Reshaping a nanobody against a DUF1826 protein

A tryptophan sits on a loop of this target with an alanine on one side and a glutamine on the other, its broad ring forming a landmark for an approaching binder. The target is a DUF1826 domain-containing protein from Betaproteobacteria, and the sequence used here may be just one domain of it. The rest of the site is made of neighboring loops and leucine-rich stretches of helix, dotted with a few charges.

Target sequence: MQPHHSSATLQPARHTVPDDAPPSLSRSDSLLDLTAIFAPQTRIAILERAPDSGISAYLDTLATRGELRLGLRCVIDAGTAPELKHWPAEAGRRALEEDIAFISGAYGELLGCARVGLRLEVLGSAMCPRFHVDHTGIRLLCTYRGDGTEWLDERYADRRWLGAAAQGQADEDSGLICSARGIHRIAPFALALLKGDAWQGNAGQGLIHRSPVVSAALAPRVVLALDAIW

The binder was a nanobody of 121 residues, numbered sequentially along the chain and not by an antibody scheme.

Starting design: QVQLVESGGGLVQAGGSLRLSCTASGYTISGYFMAWYRQAPGKERELVAAITPGGRAGYADSVKGRFTISRDNTKNTVSLQMDSLKPEDTAVYYCNAVNTRIRLPGDGNFWGQGTQVTVSS

Here is the predicted structure of the unmutated complex.
């Protein structure tokens, strides 16, 4: 799947960093990817990121041992993370906390909010498996384990079949999806901003998206969601 | 209500430079998302450069290395320095200010009138 930018869109490396990705090298370059969300016609903005192997290993280990059971929901100051006190204190927990702090800081800087509503979800099955829109402003999503959120390109959507109009039919049968090529999946670790119906000027225009199926091999799915607090 | 007034547009030869300014009145724009868009005849308006409420700047690929956005909160002004101009940069340039707080119906997205930039070959 091509990233949002089309053609050879892997982020370029600028430094001789030993890791797989140079996110610090591309900070100024990637800002426009996320600020594009403010354009009137844009419903989603995505910043691709290389997965953090320490976070992935931590979550995989916890999942294998059956110790990855509960998420959390809280309000934090932008640039901070909640303490994951109930999660095993092993290598990788601090990296996860640090990444959450980085993301909440970037989100707060982008929107100009001092506080952020945070949900870190641990999911054994799809929470919202049908295509829908949220009544939110601009929400940030980042999937740390499992498949990322699926979204439907507006050019291939017929909103007349959204929600109750589908009469309980599967998304693939209702008429909502004009072509399967309009279905996209956000890569794990990518930062995605999703514009909801409550955003100024966006009534009826929120991004159509759904939770992916959670396979037994990748269960539980771990997803970070952020919303601005004013 | 925020009013945005652009200045600094004009005619310039390829390879030249221009500096656009956008001055806000009515409200202080510190803490707003600020951006420059441009629209060439027959084309859709496109984002050129942006600066977040926190002060970080971003640029479209077509202008990186040639354009610089900056904010001066003491003058309530956002500027776009445009160097190494090309004929493809010819467009009307618009200043945009976005109040990023979620609001019930109301104005949170403000635009200037635009300033013409013409780059001759």
């Amino acid at each position: 799947m091509q990233p949002h930018h089309s053609s050879a869109t892997l982020q370029p490396a600028r430094h001789t960093v030993p890791d797989d990705a140079p996110p610090s090298l591309s900070r100024s370059d990637s800002l426009l990817d996320l600020t594009a969300i403010f354009a009137p016609q844009t419903r989603i903005a995505i910043l691709e990121r290389a997965p953090d192997s320490g976070i992935s290993a931590y979550l995989d280990t916890l999942a294998t041992r059956g110790e990855l059971r509960l998420g959390l929901r809280c309000v934090i100051d932008a640039g901070t993370a909640p303490e994951l006190k109930h999660w095993p204190a092993e290598a990788g927990r601090r990296a996860l906390e640090e990444d959450i702090a980085f993301i909440s800081g970037a989100y707060g800087e982008l929107l100009g909010c001092a506080r952020v509503g945070l949900r870190l979800e641990v999911l054994g099955s799809a929470m919202c498996p049908r295509f829908h829109v949220d009544h939110t402003g601009i929400r940030l999503l980042c999937t740390y384990r499992g498949d990322g959120t699926e979204w439907l390109d507006e050019r291939y959507a017929d909103r007349r079949w959204l929600g109750a109009a589908a009469q309980g039919q599967a998304d693939e049968d209702s008429g909502l999806i004009c072509s399967a090529r309009g279905i996209h999946r956000i890569a794990p670790f990518a930062l995605a901003l999703l514009k909801g119906d409550a955003w100024q000027g966006n009534a009826g225009q929120g991004l159509i998206h759904r939770s992916p199926v959670v396979s037994a091999a990748l269960a539980p799915r771990v997803v970070l969601a952020l919303d601005a607090i004013w | 209500q925020v009013q945005l007034v652009e200045s600094g547009g004009g005619l310039v030869q390829a390879g030249g430079s221009l500096r656009l300014s956008c001055t806000a009145s009515g409200y202080t724009i510190s803490g707003y998302f600020m951006a420059w868009y441009r629209q060439a005849p027959g084309k859709e308006r496109e984002l050129v450069a942006a600066i977040t409420p926190g002060g970080r700047a971003g640029y479209a690929d077509s202008v990186k290395g040639r354009f610089t956005i900056s904010r001066d909160n003491t003058k309530n002004t956002v500027s776009l320095q445009m160097d190494s101009l090309k004929p493809e940069d010819t467009a009307v340039y618009y200043c945009n200010a976005v109040n990023t707080r979620i609001r019930l119906p109301g104005d949170g997205n403000f635009w200037g009138q635009g300033t013409q930039v013409t780059v001759s070959s």

Every structure and every verdict on binding here came from computation, with nothing measured at the bench. A script chose the replacements, and each variant was built on the running best and compared with it.

In the starting model, the binder's CDR1 rested on target T35 and F38. Its CDR2 lay along the target stretch from E109 to G112, while CDR3 reached target F38, L111, W230, the landmark W199 and its neighbor Q200. From the framework, binder L47 touched target L32, and binder K64 formed a salt bridge with target D29.

The first variant was T100->L, in CDR3. The threonine had nestled against target F38, L111 and W199 and made a hydrogen bond to the backbone of L111. Computed binding went down sharply, and the nanobody could no longer be placed with confidence. Leucine might seem to suit such greasy neighbors, but it is larger than threonine and has no hydroxyl, so it probably crowded the spot while giving up the hydrogen bond.

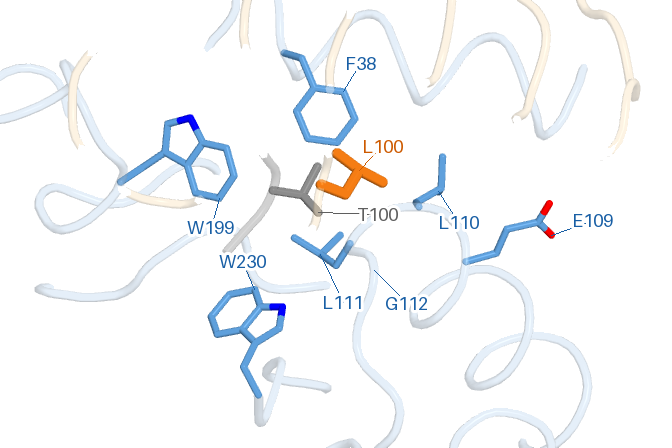
T100->L near target F38, L111, W199 and W230, with the old side chain in gray, the new one in orange and target residues in blue. Dashes in these pictures mark polar contacts in a single prediction; some don't hold up in repeat predictions, and the text doesn't count them.

Further along CDR3 came N109->S. The binder's asparagine had been joined to target Q200 by a hydrogen bond involving the backbone. The modelled interface deteriorated. Serine kept no lasting contact with the target, and the nanobody shifted its position. A side chain swap leaves the backbone atoms intact, so the asparagine may have been helping to hold this part of the loop in place.

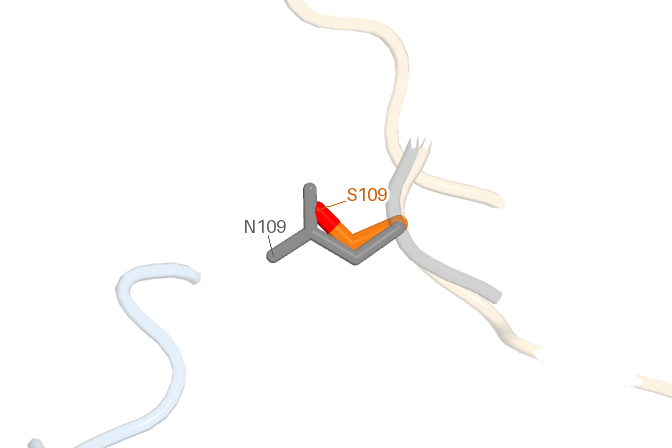
N109->S, with the old binder laid onto the new pose and no target residue near enough to draw.

N99->Q lengthened another CDR3 asparagine that had a backbone hydrogen bond with target Q200. Computed binding stayed about level, and N99 was retained. Glutamine made the same bond, which suggests there was room for a slightly longer side chain with the same amide group.

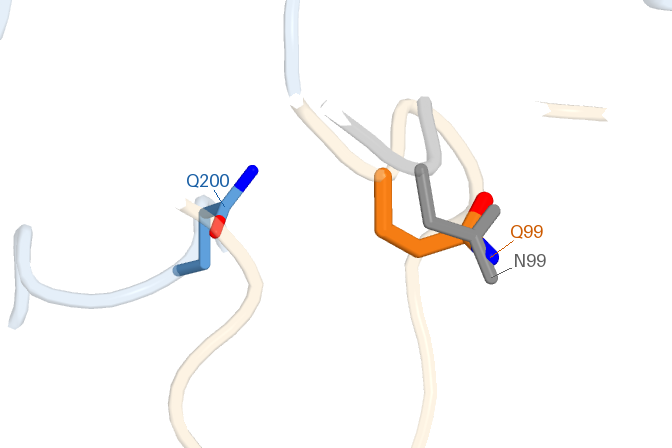
N99->Q beside target Q200.

T100->H put a ring in place of the threonine that touched target F38, L111 and W199 and bonded to the L111 backbone. The result was a steep fall in computed binding, with no reliable pose to inspect. Histidine can form hydrogen bonds, so polarity alone was evidently not enough. Together with the leucine result, this pointed to a space too tight for a bulky side chain.

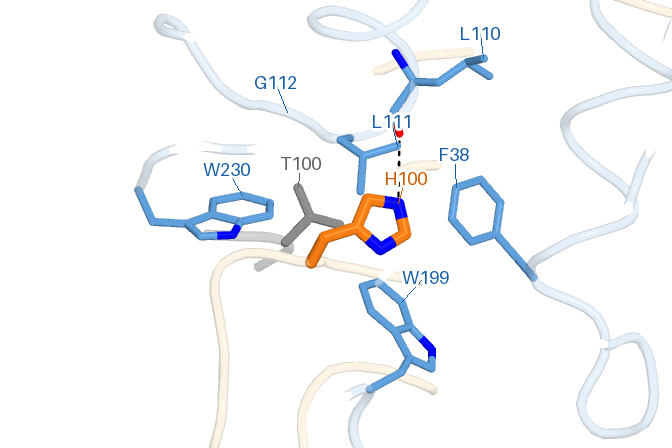
T100->H among target F38, L111, W199 and W230.

The next variant combined F33->S + V98->P. Binder F33, in CDR1, had lain against target T35 and F38, whereas V98 in CDR3 only grazed target W199 and Q200. The modelled interface deteriorated badly, leaving no dependable placement. Serine removes a large aromatic surface, and proline restricts the backbone at the base of CDR3. Either could have done the damage, and this variant could not separate them.

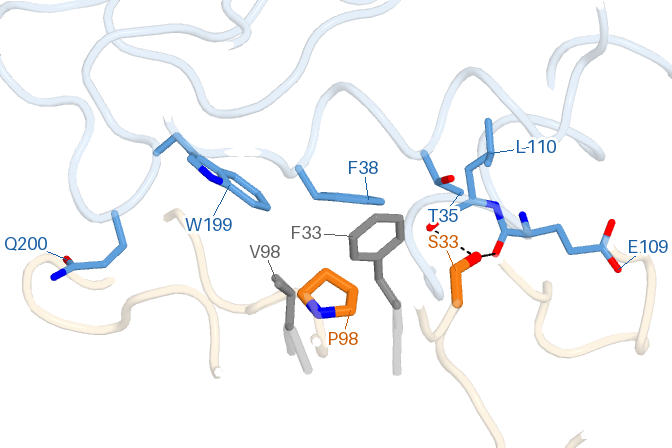
F33->S + V98->P, with target T35, F38, W199 and Q200 among the residues drawn.

In CDR2, R56->M removed an arginine with mixed surroundings. It lay against target E109 and formed a salt bridge with it, but also sat near the like charge of target R27. Computed binding went down. The pose moved, with methionine touching target L32 and E109 and binder T52 also settling against E109. In this version of the nanobody, the salt bridge was probably worth more than relief from the nearby positive charge.

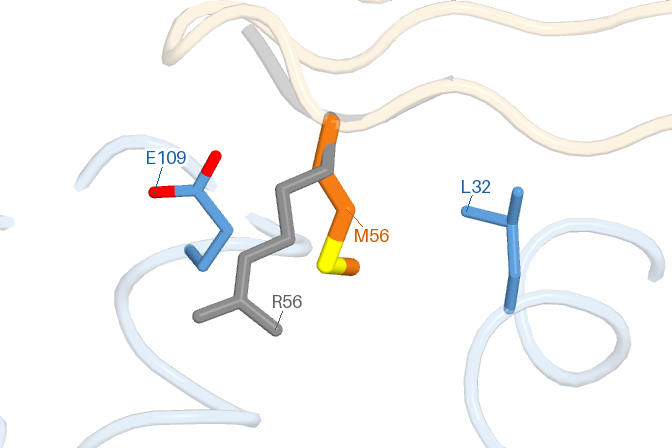
R56->M near target L32 and E109, with the old binder laid onto the new pose.

N99->L returned to the CDR3 asparagine with the backbone hydrogen bond to target Q200. This time the modelled interface deteriorated severely, and no trustworthy pose emerged. Leucine is close to asparagine in size but lacks its amide. Since glutamine had been tolerated, the position seemed to need a polar side chain, perhaps to support the loop's shape, even though the contact itself involved the backbone.

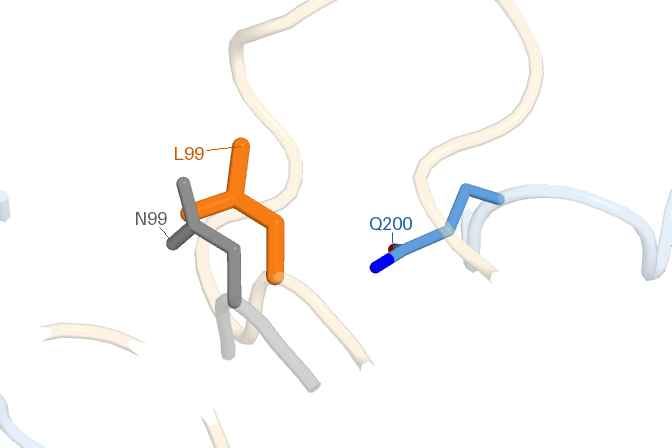
N99->L beside target Q200.

R103->N shortened a CDR3 arginine that only brushed target A198. Computed binding went up, and this variant became the running best. The asparagine was no more engaged with A198 than the arginine had been. The visible gain lay in CDR2, where binder T52 now rested against target E109 and made a hydrogen bond to it. Removing a long, charged side chain may have let the nanobody settle differently, but the local contacts did not explain the result.

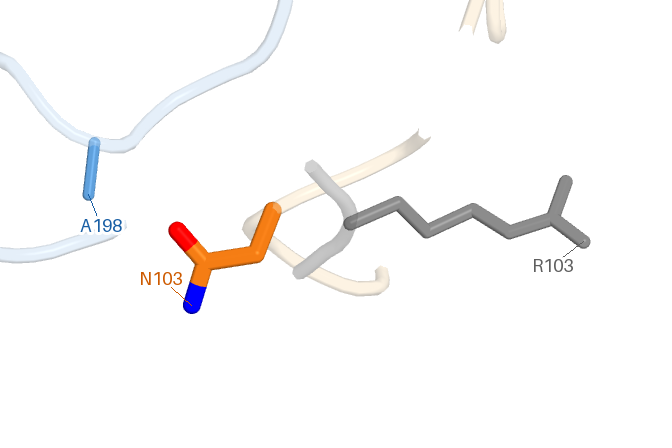
R103->N near target A198.

Two binder glycines changed together in G55->Y + G108->L. G55 in CDR2 had made a backbone hydrogen bond to target E109, and G108 in CDR3 had made one to target Q200. Computed binding went down by a wide margin, and the model could not settle on a convincing pose. Glycine permits tight turns and close approaches that larger residues often cannot manage. That could explain the loss at either position, though neither replacement was tried alone.

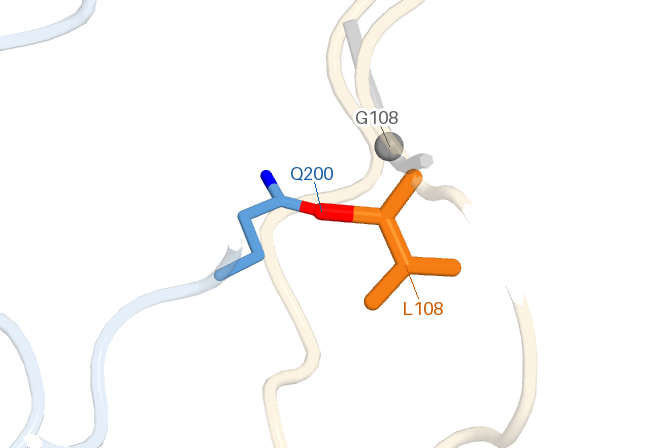
The G108->L half of the pair, beside target Q200.

Another pair, G54->R + I102->P, also spanned both loops. Binder G54 had made only glancing contact with target E109, while I102 had leaned on target A198 and W199. The modelled interface improved, and both replacements were carried into the running best.

The new arginine lay against target E109 and made a hydrogen bond to the backbone of target C113. The proline touched target A198 and W230. Around it, binder N103 gained a backbone-to-backbone hydrogen bond with A198, and binder V98 came to rest on W199 as T100 lost contact with that ring. Arginine plausibly supplied reach beside an acidic residue, and proline may have steadied CDR3 in a useful shape, but the credit belongs to the pair.

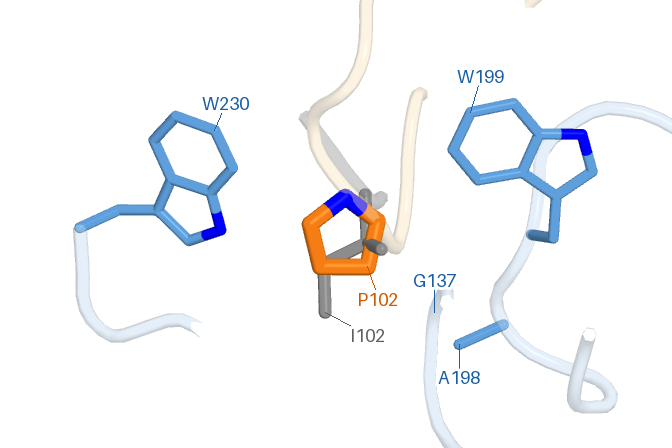
The I102->P half of the pair, among target G137, A198, W199 and W230.

G58->I added a side chain to a CDR2 position that had scarcely reached target L32. Up went computed binding, making this the new running best. The isoleucine fitted against target L31 and L32, and binder P53 gained contact with target L111. A branched hydrocarbon is a natural partner for leucines on a helix, and it probably covered greasy surface that glycine had left open.

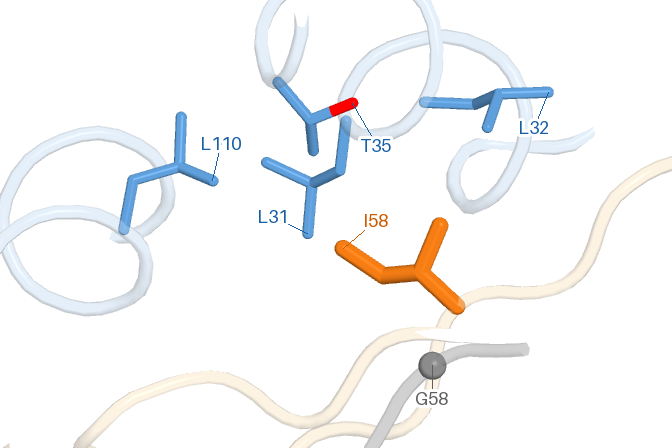
G58->I near target L31, L32, T35 and L110.

D107->G stripped away an acidic CDR3 side chain that had only a faint contact with target Q200. The modelled interface was essentially unchanged, so the running best kept its aspartate. Glycine was just as loosely involved with Q200, suggesting that the charge contributed little here.

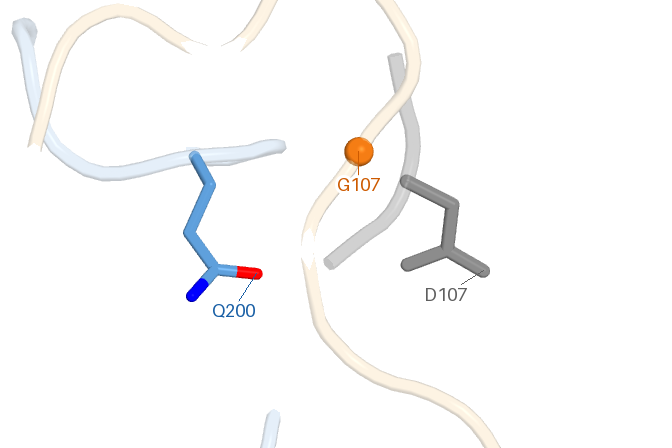
D107->G near target Q200.

Y59->F removed the hydroxyl from a CDR2 tyrosine on the fringe of target L32. Computed binding held steady, and the replacement was not adopted. Phenylalanine remained on the fringe. Binder I58 picked up a contact with target T35, but neither that gain nor the missing hydroxyl appeared to matter much.

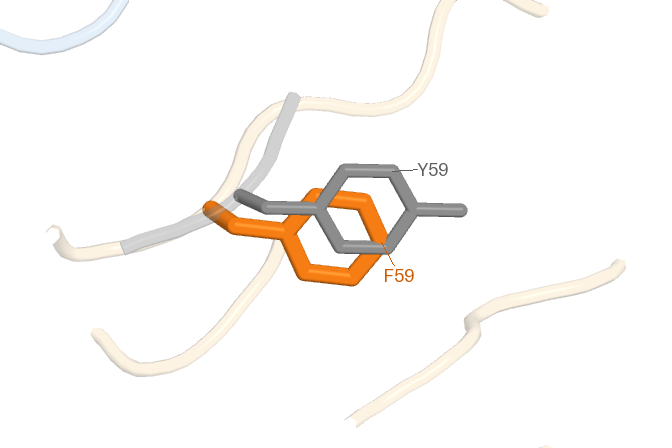
Y59->F, with no target residue close enough to be shown.

N103->H replaced the CDR3 asparagine whose backbone now bonded to that of target A198. There was little change in computed binding, and N103 stayed. Histidine had no persistent target contact. Binder P102 lost touch with A198 and binder L104 with target Q200, while binder T100 regained target W199. The loop seemed able to trade these contacts at little cost, so the bond to A198 was probably dispensable.

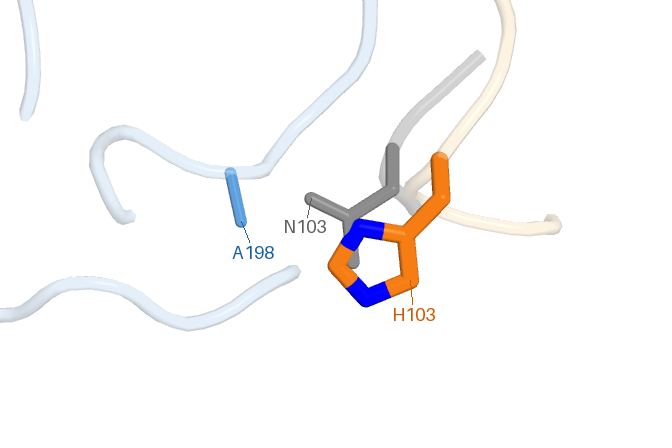
N103->H near target A198.

T100->N tried a fairly small polar residue in place of the threonine, which at this stage touched target F38 and L111 and still bonded to the L111 backbone. The modelled interface deteriorated, and threonine was kept. Asparagine touched target L111 and W230 and made a hydrogen bond to W199, but lost F38 and the bond to L111. In CDR2, binder P53 came away from target L110 and L111, and binder R56 lost its backbone hydrogen bond to target E109. Threonine's compact pairing of a methyl and a hydroxyl apparently fitted this spot in a way that leucine, histidine and asparagine could not.

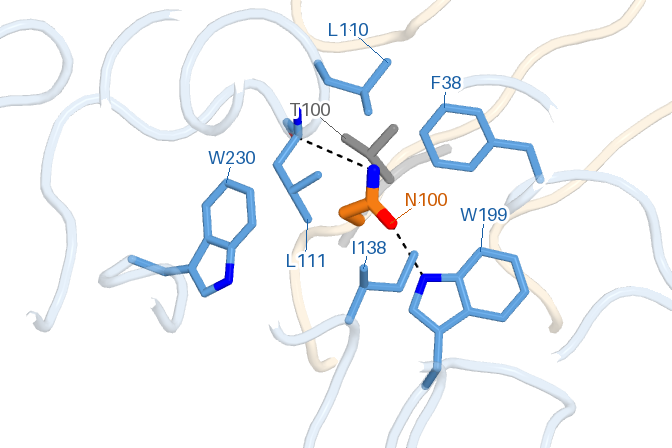
T100->N among target F38, L111, W199 and W230.

R56->M was then tried on the updated nanobody. Here the arginine lay against target L31 and E109 and had a backbone hydrogen bond to E109, without its original salt bridge. Computed binding barely moved, and the arginine remained. Methionine preserved both kinds of contact with E109, though not the one with L31. The same replacement had been costly earlier, and the likely difference was that there was no longer a salt bridge to lose.

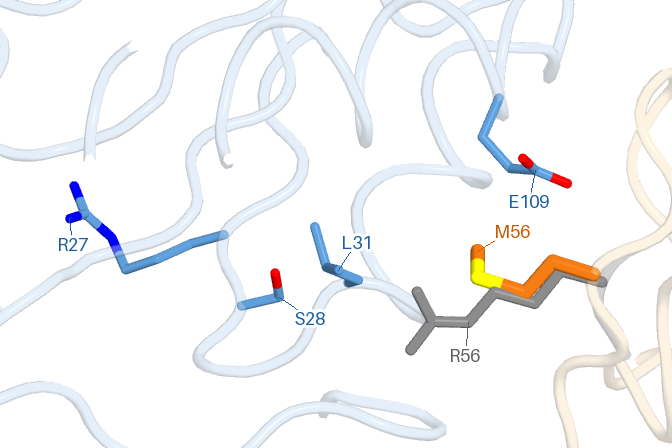
R56->M near target R27, S28, L31 and E109.

Y59->V exchanged the tyrosine at the edge of target L32 for a much smaller residue. The modelled interface came out about the same, and tyrosine stayed in the running best. Valine also hardly touched L32. With both phenylalanine and valine tolerated, the binder seemed to depend on neither the hydroxyl nor the ring.

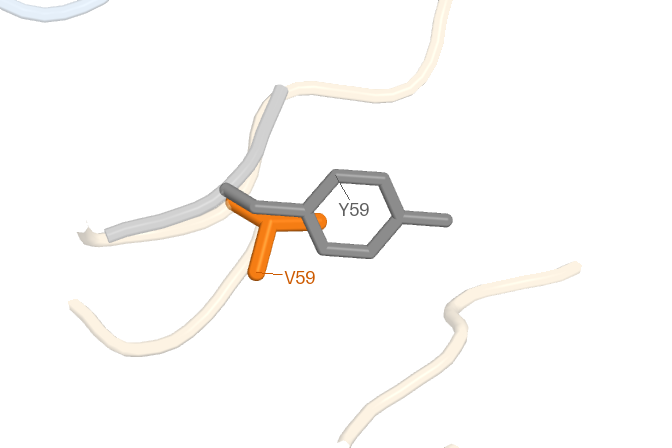
Y59->V, with no target residue within drawing range.

The best design overall was the one reached with G58->I, carrying G54->R + G58->I + I102->P + R103->N. Its computed binding was far above that of the starting nanobody, and its interface was predicted with confidence.

Final design: QVQLVESGGGLVQAGGSLRLSCTASGYTISGYFMAWYRQAPGKERELVAAITPRGRAIYADSVKGRFTISRDNTKNTVSLQMDSLKPEDTAVYYCNAVNTRPNLPGDGNFWGQGTQVTVSS

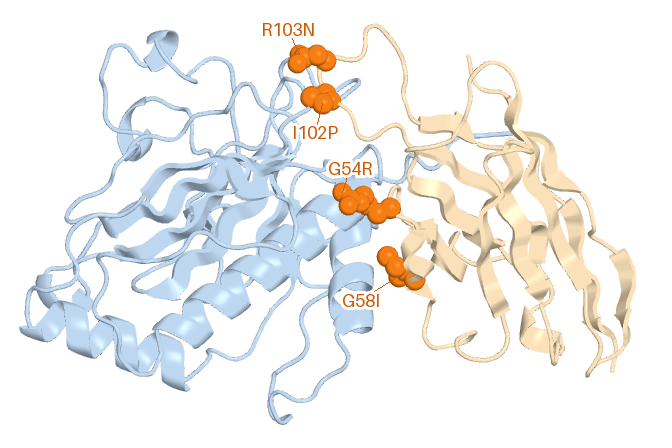
The whole final complex, with the target in pale blue, the binder in pale orange and the side chains that differ from the start as orange spheres.

For this target, the predictions favor a compact threonine at binder position 100, placed against target F38 and L111 and bonded to the L111 backbone. They also favor a CDR3 that keeps its backbone hydrogen bonds with target Q200, with an amide side chain at binder 99 and asparagine over serine at binder 109. Target L31 and L32 are well served by a hydrophobic partner such as isoleucine at binder 58. Arginine at binder 54, reaching target E109 and C113, and proline at binder 102, against target A198 and W230, are favored as a pair. At binder 103, asparagine is preferred to arginine, and histidine did about as well in the later design.

The models argue against bulk at binder 100, leucine at 99, and removing the charge at 56 while it forms a salt bridge with target E109. Binder F33, V98, G55 and G108 are safest left alone, although they were changed only in pairs. Binder positions 59 and 107 lie at the margin of the site, where the replacements tried made little difference to predicted binding.